The target is large ribosomal subunit protein uL29: MAETKKTAKAAVVKTVDDLKKELAEKRNDLLQAKRSRAAGELVNPKALRSLRKDIARLLTQINEKESK

The starting nanobody, numbered sequentially rather than by an antibody scheme: ELQLVESGGGLVQAGGSLTVSCAASGDLSSYKMVGWSRQAPGKERELVAEIYSNGVIVYADTVKGRFTISRDNAKNTLYLQMNSLKPEDTAMYYCAADRGTDDDDDLDHWGQGTQVTVSG

Computed backbone of the complex, before any changes:
């Protein structure tokens, strides 16, 4: 009974490793956007703010999971 | 005023190991994030590994399981131990420190880089 799957439709619980992969991807996206802006290309400011917000959320989630 | 100097790069055979170091002129422990990025000729710079002040460590998928980032706060030095090196790891490796404020200007602190060349 306890081994029966009950994860259908439940939100996918991301592992620490999944969250770290997302964080690294977002950090890399931010790095590229900042380098593009420094090179004089047009960069959407909303994209920069969105990346910073996503990074902060991911870092908080990872820290909470690792505090166990 | 923070100065970062990378060292330890060189030529190594595929499958080999190498450690690169980043010496800082100031207190690295005061920074929200310290880490490594790399850039191969003709390619975009990419994140390699980061340590956050809260202890979180992240790696790029391409290096996970092979590279280890660490920090020695007493020496103000950041390390990247690279094992199982592949020709694809050939790049200039840069360290960086970020104060972690919402101000993007804090990403101005990085070194001049150290070249790692993997033959094979």

All structures and binding effects here were computed, not measured, and may be mistaken.

## Mutant 1: positions 52 and 54

In the nanobody's CDR2, tyrosine 52 to arginine and asparagine 54 to glycine together greatly reduced predicted binding. In the parent, Tyr52 lay against target Leu23 and Leu59 and hydrogen-bonded to target Arg27, while Asn54 touched target Asn63. The mutant could not be placed reliably, so its contacts are unknown. A positive side chain may have been unwelcome beside Arg27 and the leucines, though the glycine could also have contributed.

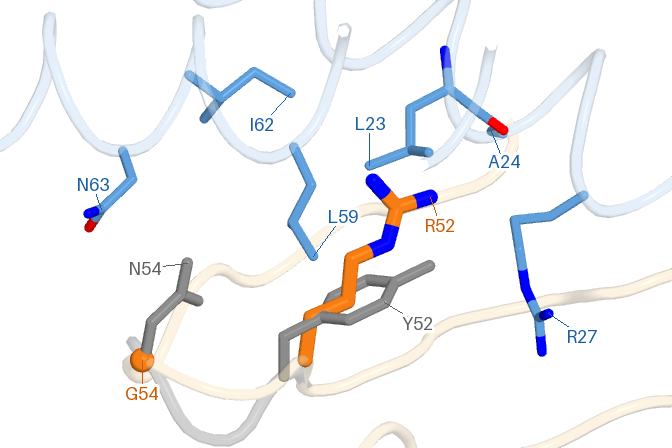
Tyrosine 52 to arginine and asparagine 54 to glycine, overlaid on the parent's pose, with old side chains gray, new ones orange and target residues, including Leu23, Arg27, Leu59 and Asn63, blue. These views use one predicted model apiece and draw its polar contacts as dashes; the discussion ignores those that don't recur across predictions.

## Mutant 2: position 58

Valine 58 to glutamate, also in CDR2, was predicted to bind far worse than the parent. The valine had rested on target Lys20 and Leu23, and the mutant gave no dependable model of the complex. Glutamate can pair with lysine, but here the cost of pressing a charge against nonpolar surface probably outweighed any attraction.

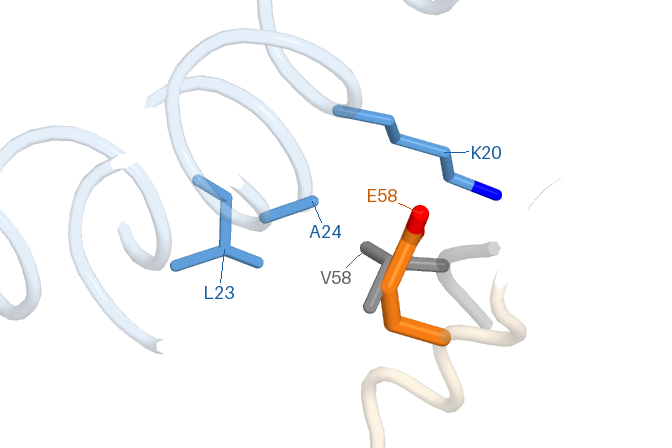
Valine 58 to glutamate, beside target Lys20, Leu23 and Ala24.

## Mutant 3: positions 58 and 104

Valine 58 to glutamine, combined with aspartate 104 to tryptophan in CDR3, underperformed in silico. Gln58 touched target Leu23 and Ala24 but no longer Lys20. Trp104 replaced a salt bridge to target Arg37 with packing against Arg37, Val43 and Leu48, and binder Asp61 lost its salt bridge to target Lys21. The added packing apparently did not make up for the lost charge pairs or a more polar position 58.

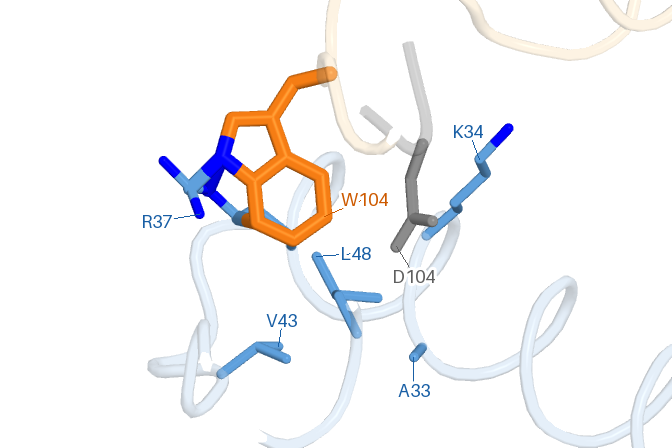
Aspartate 104 to tryptophan near target Arg37, Val43 and Leu48, with the parent overlaid on the mutant's pose.

## Mutant 4: position 52

Tyrosine 52 to phenylalanine improved predicted binding, and this mutant became the parent. Removing the hydroxyl cost the hydrogen bond to target Arg27, but the ring now lay against that arginine while staying on Leu23 and Leu59. Binder Leu47 and Val58 also reached target Ala24, while binder Arg45 left target Leu31. A plain aromatic ring probably suited this largely nonpolar patch better, since a hydrogen bond does not always repay the cost of taking a hydroxyl out of water.

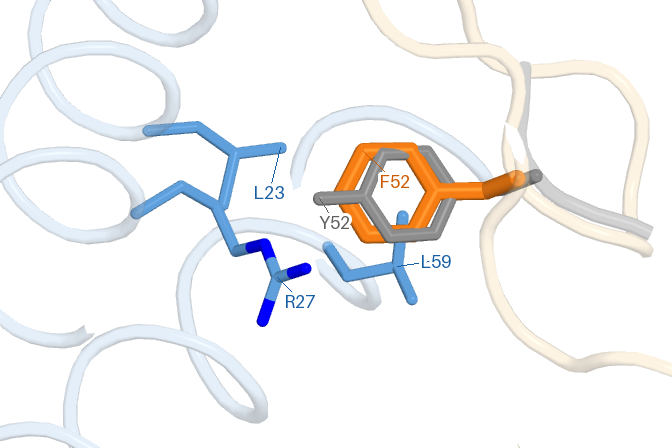
Tyrosine 52 to phenylalanine, among target Leu23, Arg27 and Leu59.

## Mutant 5: position 56

With valine 56 to isoleucine in CDR2, predicted binding was essentially unchanged, and the parent was kept. Both side chains sat against target Leu59 and Ile62, so the extra carbon found no new partner. Binder Ile57 lost its backbone hydrogen bond to target Lys20, and binder Lys64 its salt bridge to target Asp17, at no evident net cost.

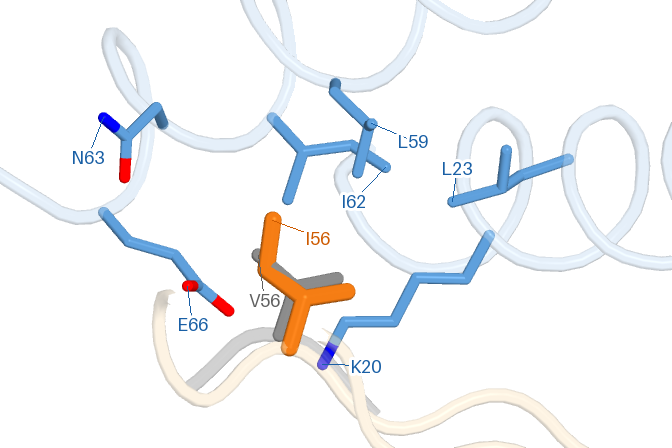
Valine 56 to isoleucine, near target Leu59, Ile62 and Asn63.

## Mutant 6: positions 57 and 58

Isoleucine 57 to threonine with valine 58 to alanine was predicted to weaken binding sharply. Thr57 preserved the backbone hydrogen bond to target Lys20. Ala58, however, only grazed target Leu23, where valine had covered Lys20, Leu23 and Ala24. Binder Leu47 also shifted from target Ala24 to Arg27 and Leu31. Lost nonpolar bulk at 58 is the likelier cause, although neither substitution was tested alone.

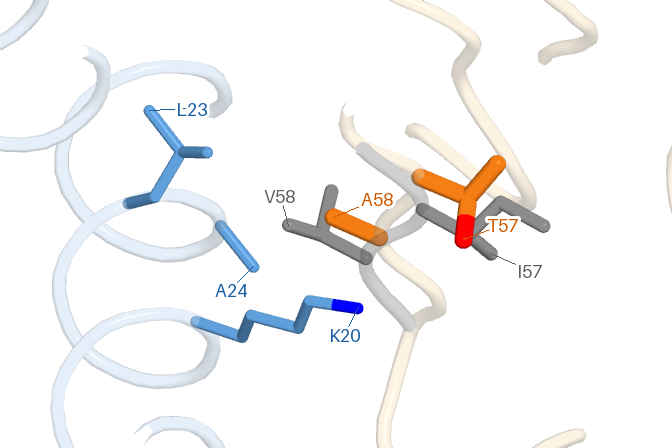
Valine 58 to alanine and isoleucine 57 to threonine, with target Lys20, Leu23 and Ala24.

## Mutant 7: position 50

Changing glutamate 50 to phenylalanine in CDR2 greatly reduced predicted binding. The parent's glutamate formed a salt bridge with target Arg27, and the mutant's position on the target was too uncertain to interpret. Arg27 seems to need a negative partner here, which a bulky, uncharged ring could not provide.

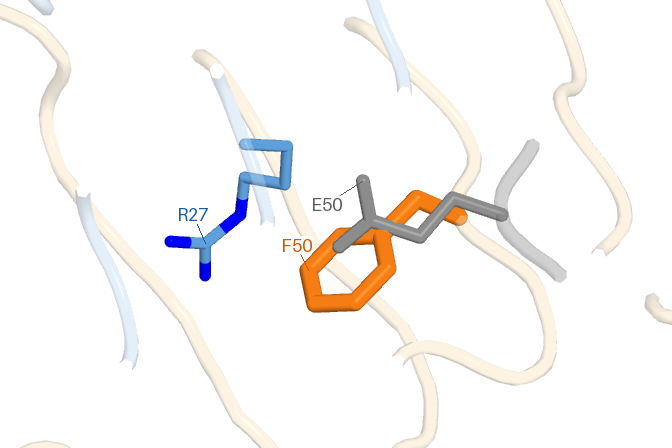
Glutamate 50 to phenylalanine, next to target Arg27.

## Mutant 8: positions 52 and 102

Phenylalanine 52 to leucine, paired with aspartate 102 to threonine in CDR3, was predicted to bind worse. Leu52 held on to target Leu23 and Leu59 but no longer met Arg27. Where Asp102 had leaned on the target's Arg52, Thr102 made a backbone hydrogen bond to it. The bond between binder Ile57 and target Lys20 disappeared. Leucine may have filled the site less well than a flat ring, but the threonine's share could not be separated.

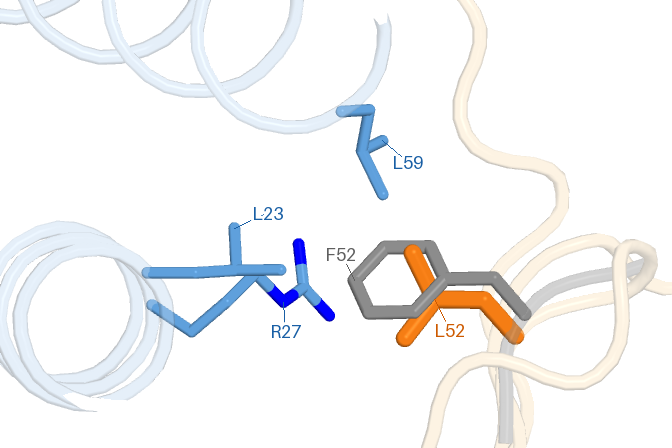
Phenylalanine 52 to leucine, with target Leu23, Arg27 and Leu59.

## Mutant 9: positions 52 and 56

The combination of phenylalanine 52 to leucine and valine 56 to tyrosine underperformed by a wide margin in silico. In the parent, Phe52 met target Leu23, Arg27 and Leu59, and Val56 met Leu59 and Ile62. No trustworthy arrangement emerged for the mutant. The drop exceeded that of mutant 8, which suggests that tyrosine was too large for position 56.

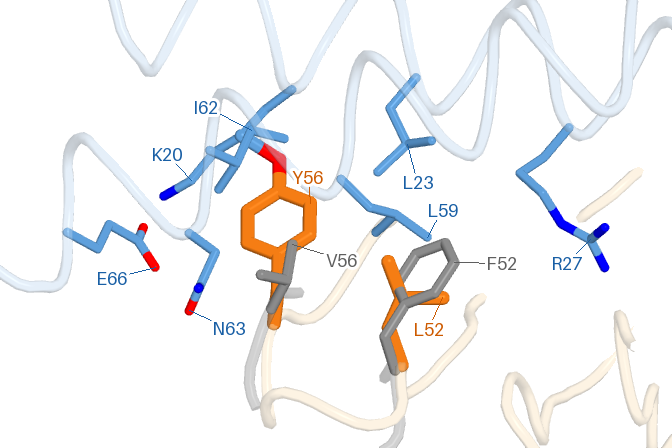
Valine 56 to tyrosine and phenylalanine 52 to leucine, near target Leu23, Arg27, Leu59 and Ile62.

## Mutant 10: positions 98 and 100

In CDR3, aspartate 98 to glutamate and glycine 100 to phenylalanine were together predicted to strengthen binding, and both were carried forward. Glu98 bridged to target Arg27 and Lys34 just as aspartate had, and neither residue at 100 made lasting contact with the target. Binder Leu47 moved from target Ala24 to Arg27, and binder Asn54 met target Asn63. These contacts do not clearly explain the gain, which might reflect glutamate's longer reach or a less flexible loop.

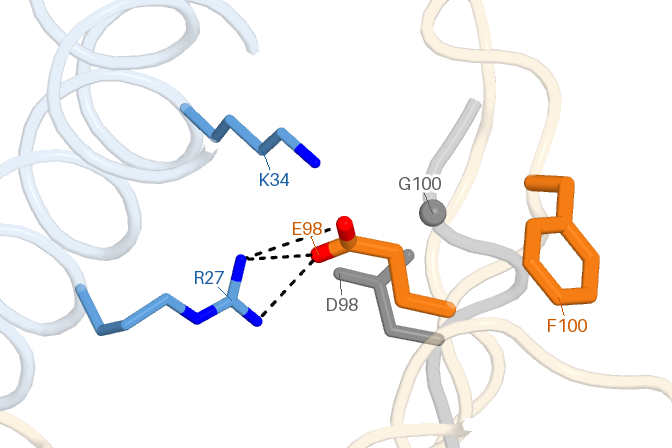
Aspartate 98 to glutamate and glycine 100 to phenylalanine, with target Arg27 and Lys34.

## Mutant 11: position 105

Aspartate 105 to tyrosine performed about as well as the new parent in silico and was not adopted. Both side chains merely brushed target Arg37. This CDR3 position probably lay too far out at the rim for its charge or size to matter much.

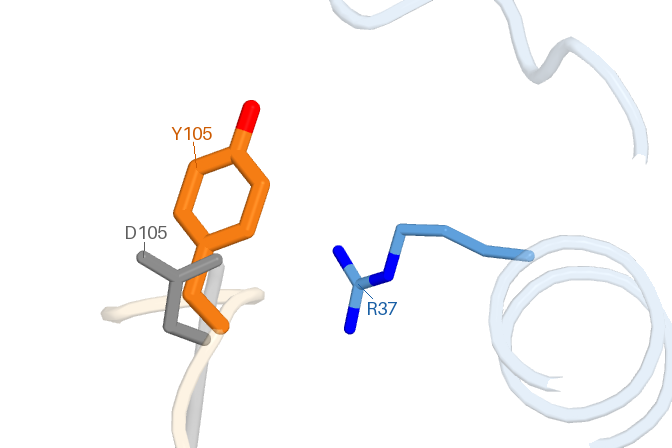
Aspartate 105 to tyrosine, near target Arg37.

## Mutant 12: positions 52 and 104

Predicted binding fell steeply with phenylalanine 52 to asparagine and aspartate 104 to glutamine. Asn52 still touched target Leu59 but gave up Arg27, and binder Leu47 and Glu50 also lost their packing against that arginine. Binder Trp110 came away from target Leu31. Position 104 had only glancing contacts before and after, so the small polar residue at 52 was probably the main cause.

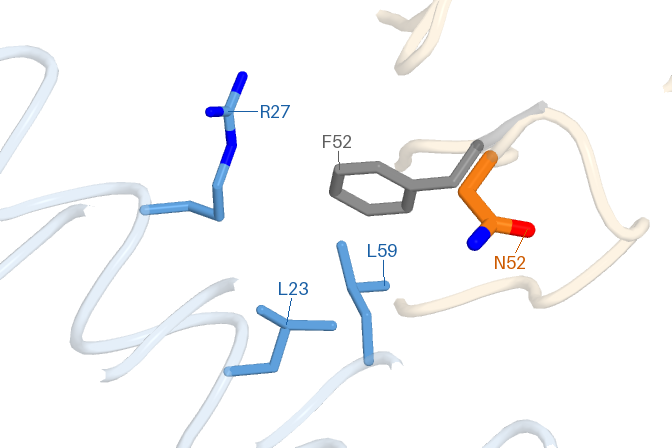
Phenylalanine 52 to asparagine, among target Leu23, Arg27 and Leu59.

## Mutant 13: position 108

Aspartate 108 to glycine in CDR3 left predicted binding about the same, so the parent stayed. The salt bridge from position 108 to target Lys34 vanished, as did the one from binder Glu98. However, binder Asp106 gained a backbone hydrogen bond to that lysine, binder Leu107 settled against it, and binder Asp105 paired with target Arg37. The loop appears to have compensated by rearranging.

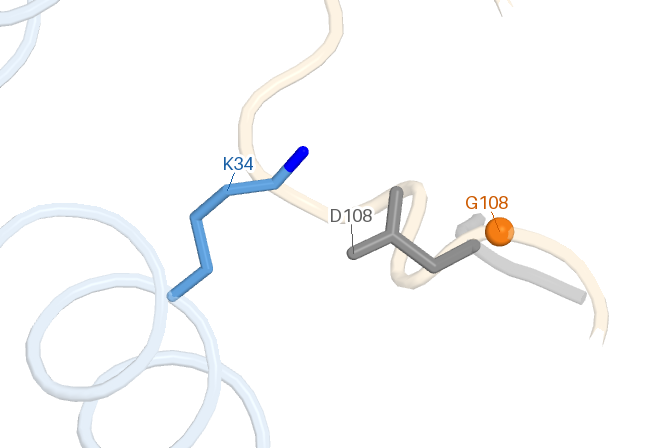
Aspartate 108 to glycine, beside target Lys34.

## Mutant 14: positions 52 and 56

A mutant carrying phenylalanine 52 to tyrosine and valine 56 to isoleucine was predicted to bind worse than the parent. Tyr52 stayed on target Leu59 but hydrogen-bonded to Arg27 instead of lying against it. Ile56 kept valine's contacts with target Leu59, Ile62 and Asn63, while binder Asn54 lost touch with Asn63. Because Ile56 alone had been neutral, the hydroxyl was the likely liability, in agreement with mutant 4.

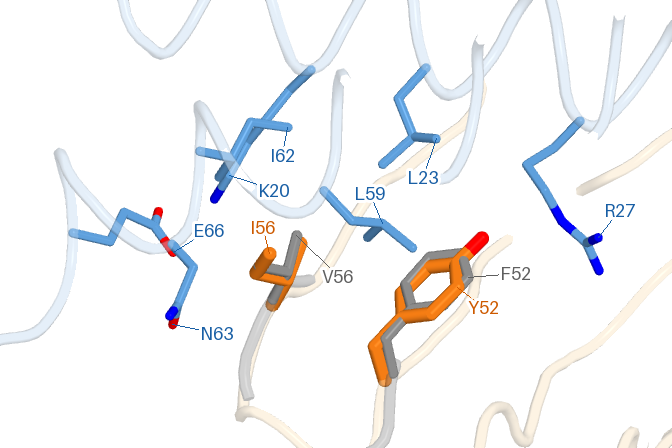
Valine 56 to isoleucine and phenylalanine 52 to tyrosine, with target Arg27, Leu59, Ile62 and Asn63.

## Mutant 15: positions 50 and 57

Glutamate 50 to aspartate plus isoleucine 57 to glutamate was predicted to weaken binding severely. Asp50 retained the salt bridge to target Arg27, but binder Phe52 slipped off that arginine. Glu57 lost the backbone hydrogen bond to target Lys20 and hardly reached it. The shorter acid, the new charge or both may have shifted CDR2, so a preserved salt bridge was no guarantee of a preserved fit.

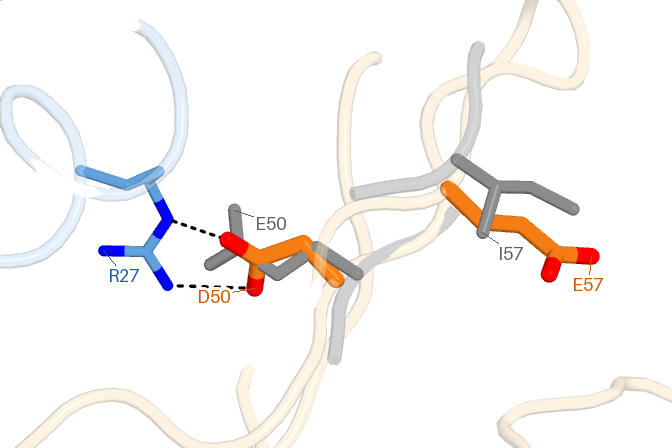
Glutamate 50 to aspartate and isoleucine 57 to glutamate, with target Arg27.

## Mutant 16: positions 33 and 58

Methionine 33 to isoleucine in CDR1, together with valine 58 to isoleucine, outperformed the parent in silico and replaced it. Ile33 rested against target Arg27, which methionine had only skimmed. Ile58 kept target Lys20 and Leu23 and extended to Ala24 and Arg27. Binder Thr101 gained a backbone hydrogen bond to target Arg52, while binder Glu50 lost its packing against Arg27 but kept the salt bridge. Fuller nonpolar enclosure of Arg27 plausibly helped, though neither isoleucine can be credited alone.

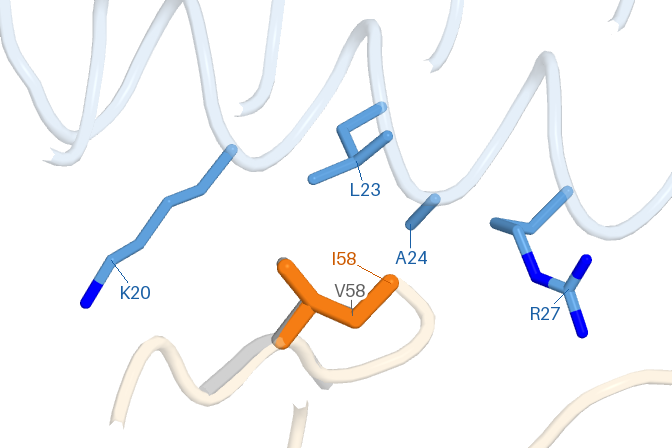
Valine 58 to isoleucine, with target Lys20, Leu23, Ala24 and Arg27.

## Mutant 17: position 52

On its own, phenylalanine 52 to leucine reduced predicted binding. Leu52 reached target Arg27 and Leu59 but not Leu23, and the backbone hydrogen bonds from binder Ile57 to target Lys20 and from binder Thr101 to target Arg52 were lost. In mutant 8, leucine had kept Leu23 and dropped Arg27, so it seems too small to span the whole site.

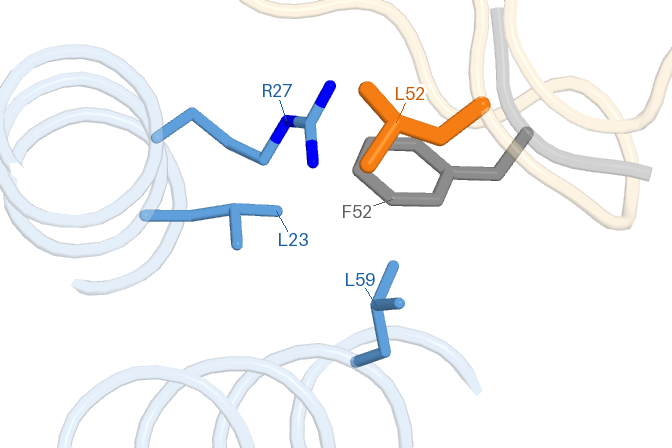
Phenylalanine 52 to leucine, beside target Leu23, Arg27 and Leu59.

## Mutant 18: positions 103 and 104

Aspartate 103 to glutamate and aspartate 104 to asparagine made no appreciable difference to predicted binding and were not kept. In the parent, Asp103 had only faint contact with target Arg52, and Asp104 with target Arg37 and Leu48. Neither replacement engaged the target consistently, which suggests that there had been little to lose.

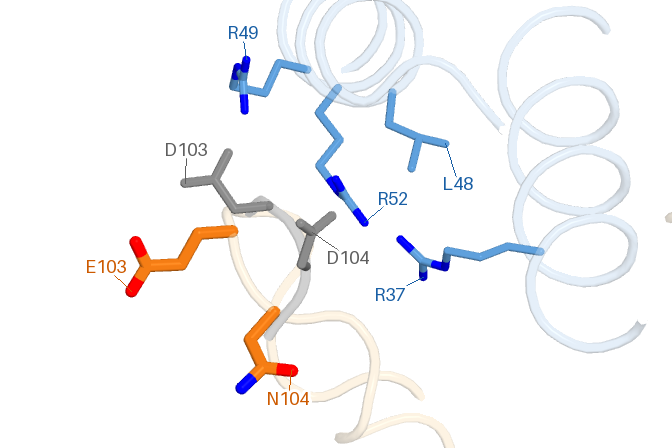
Aspartate 104 to asparagine and aspartate 103 to glutamate, near target Arg37, Leu48, Arg49 and Arg52.

## What the predictions favor

The best design was mutant 16, which was predicted to bind far better than the starting nanobody. It carried methionine 33 to isoleucine, tyrosine 52 to phenylalanine, valine 58 to isoleucine, aspartate 98 to glutamate and glycine 100 to phenylalanine.

Its sequence: ELQLVESGGGLVQAGGSLTVSCAASGDLSSYKIVGWSRQAPGKERELVAEIFSNGVIIYADTVKGRFTISRDNAKNTLYLQMNSLKPEDTAMYYCAAERFTDDDDDLDHWGQGTQVTVSG

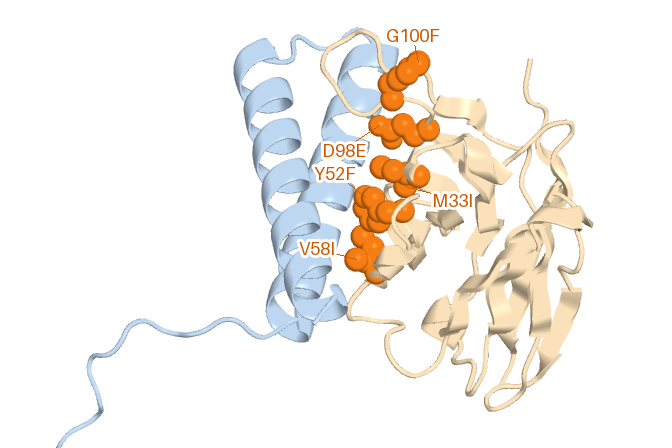
The whole final complex, with the target pale blue, the binder pale orange and the side chains that differ from the start as orange spheres.

The predictions favor a binder that surrounds target Arg27 with both negative charge and nonpolar surface. In the final model, binder Glu50 and Glu98 supplied the salt bridges, while Ile33, Leu47, Phe52 and Ile58 enclosed the side chain.

On the neighboring helical surface formed by target Leu23, Ala24, Leu59 and Ile62, they favor well-fitted hydrophobic residues in CDR2: phenylalanine at 52, valine or isoleucine at 56, and a branched nonpolar residue at 58, where isoleucine did best in the company of Ile33. An acidic CDR3 complemented target Lys34 and Arg52, although binder positions 103, 104, 105 and 108 tolerated some substitutions.

The predictions argue against replacing Glu50 with an aromatic residue, adding a hydroxyl to Phe52 or removing its ring, and placing an acid at 58. On the weaker evidence of paired substitutions, they also disfavor a small or polar residue at 58, a large ring at 56, and a shortened acid at 50 combined with a new one at 57.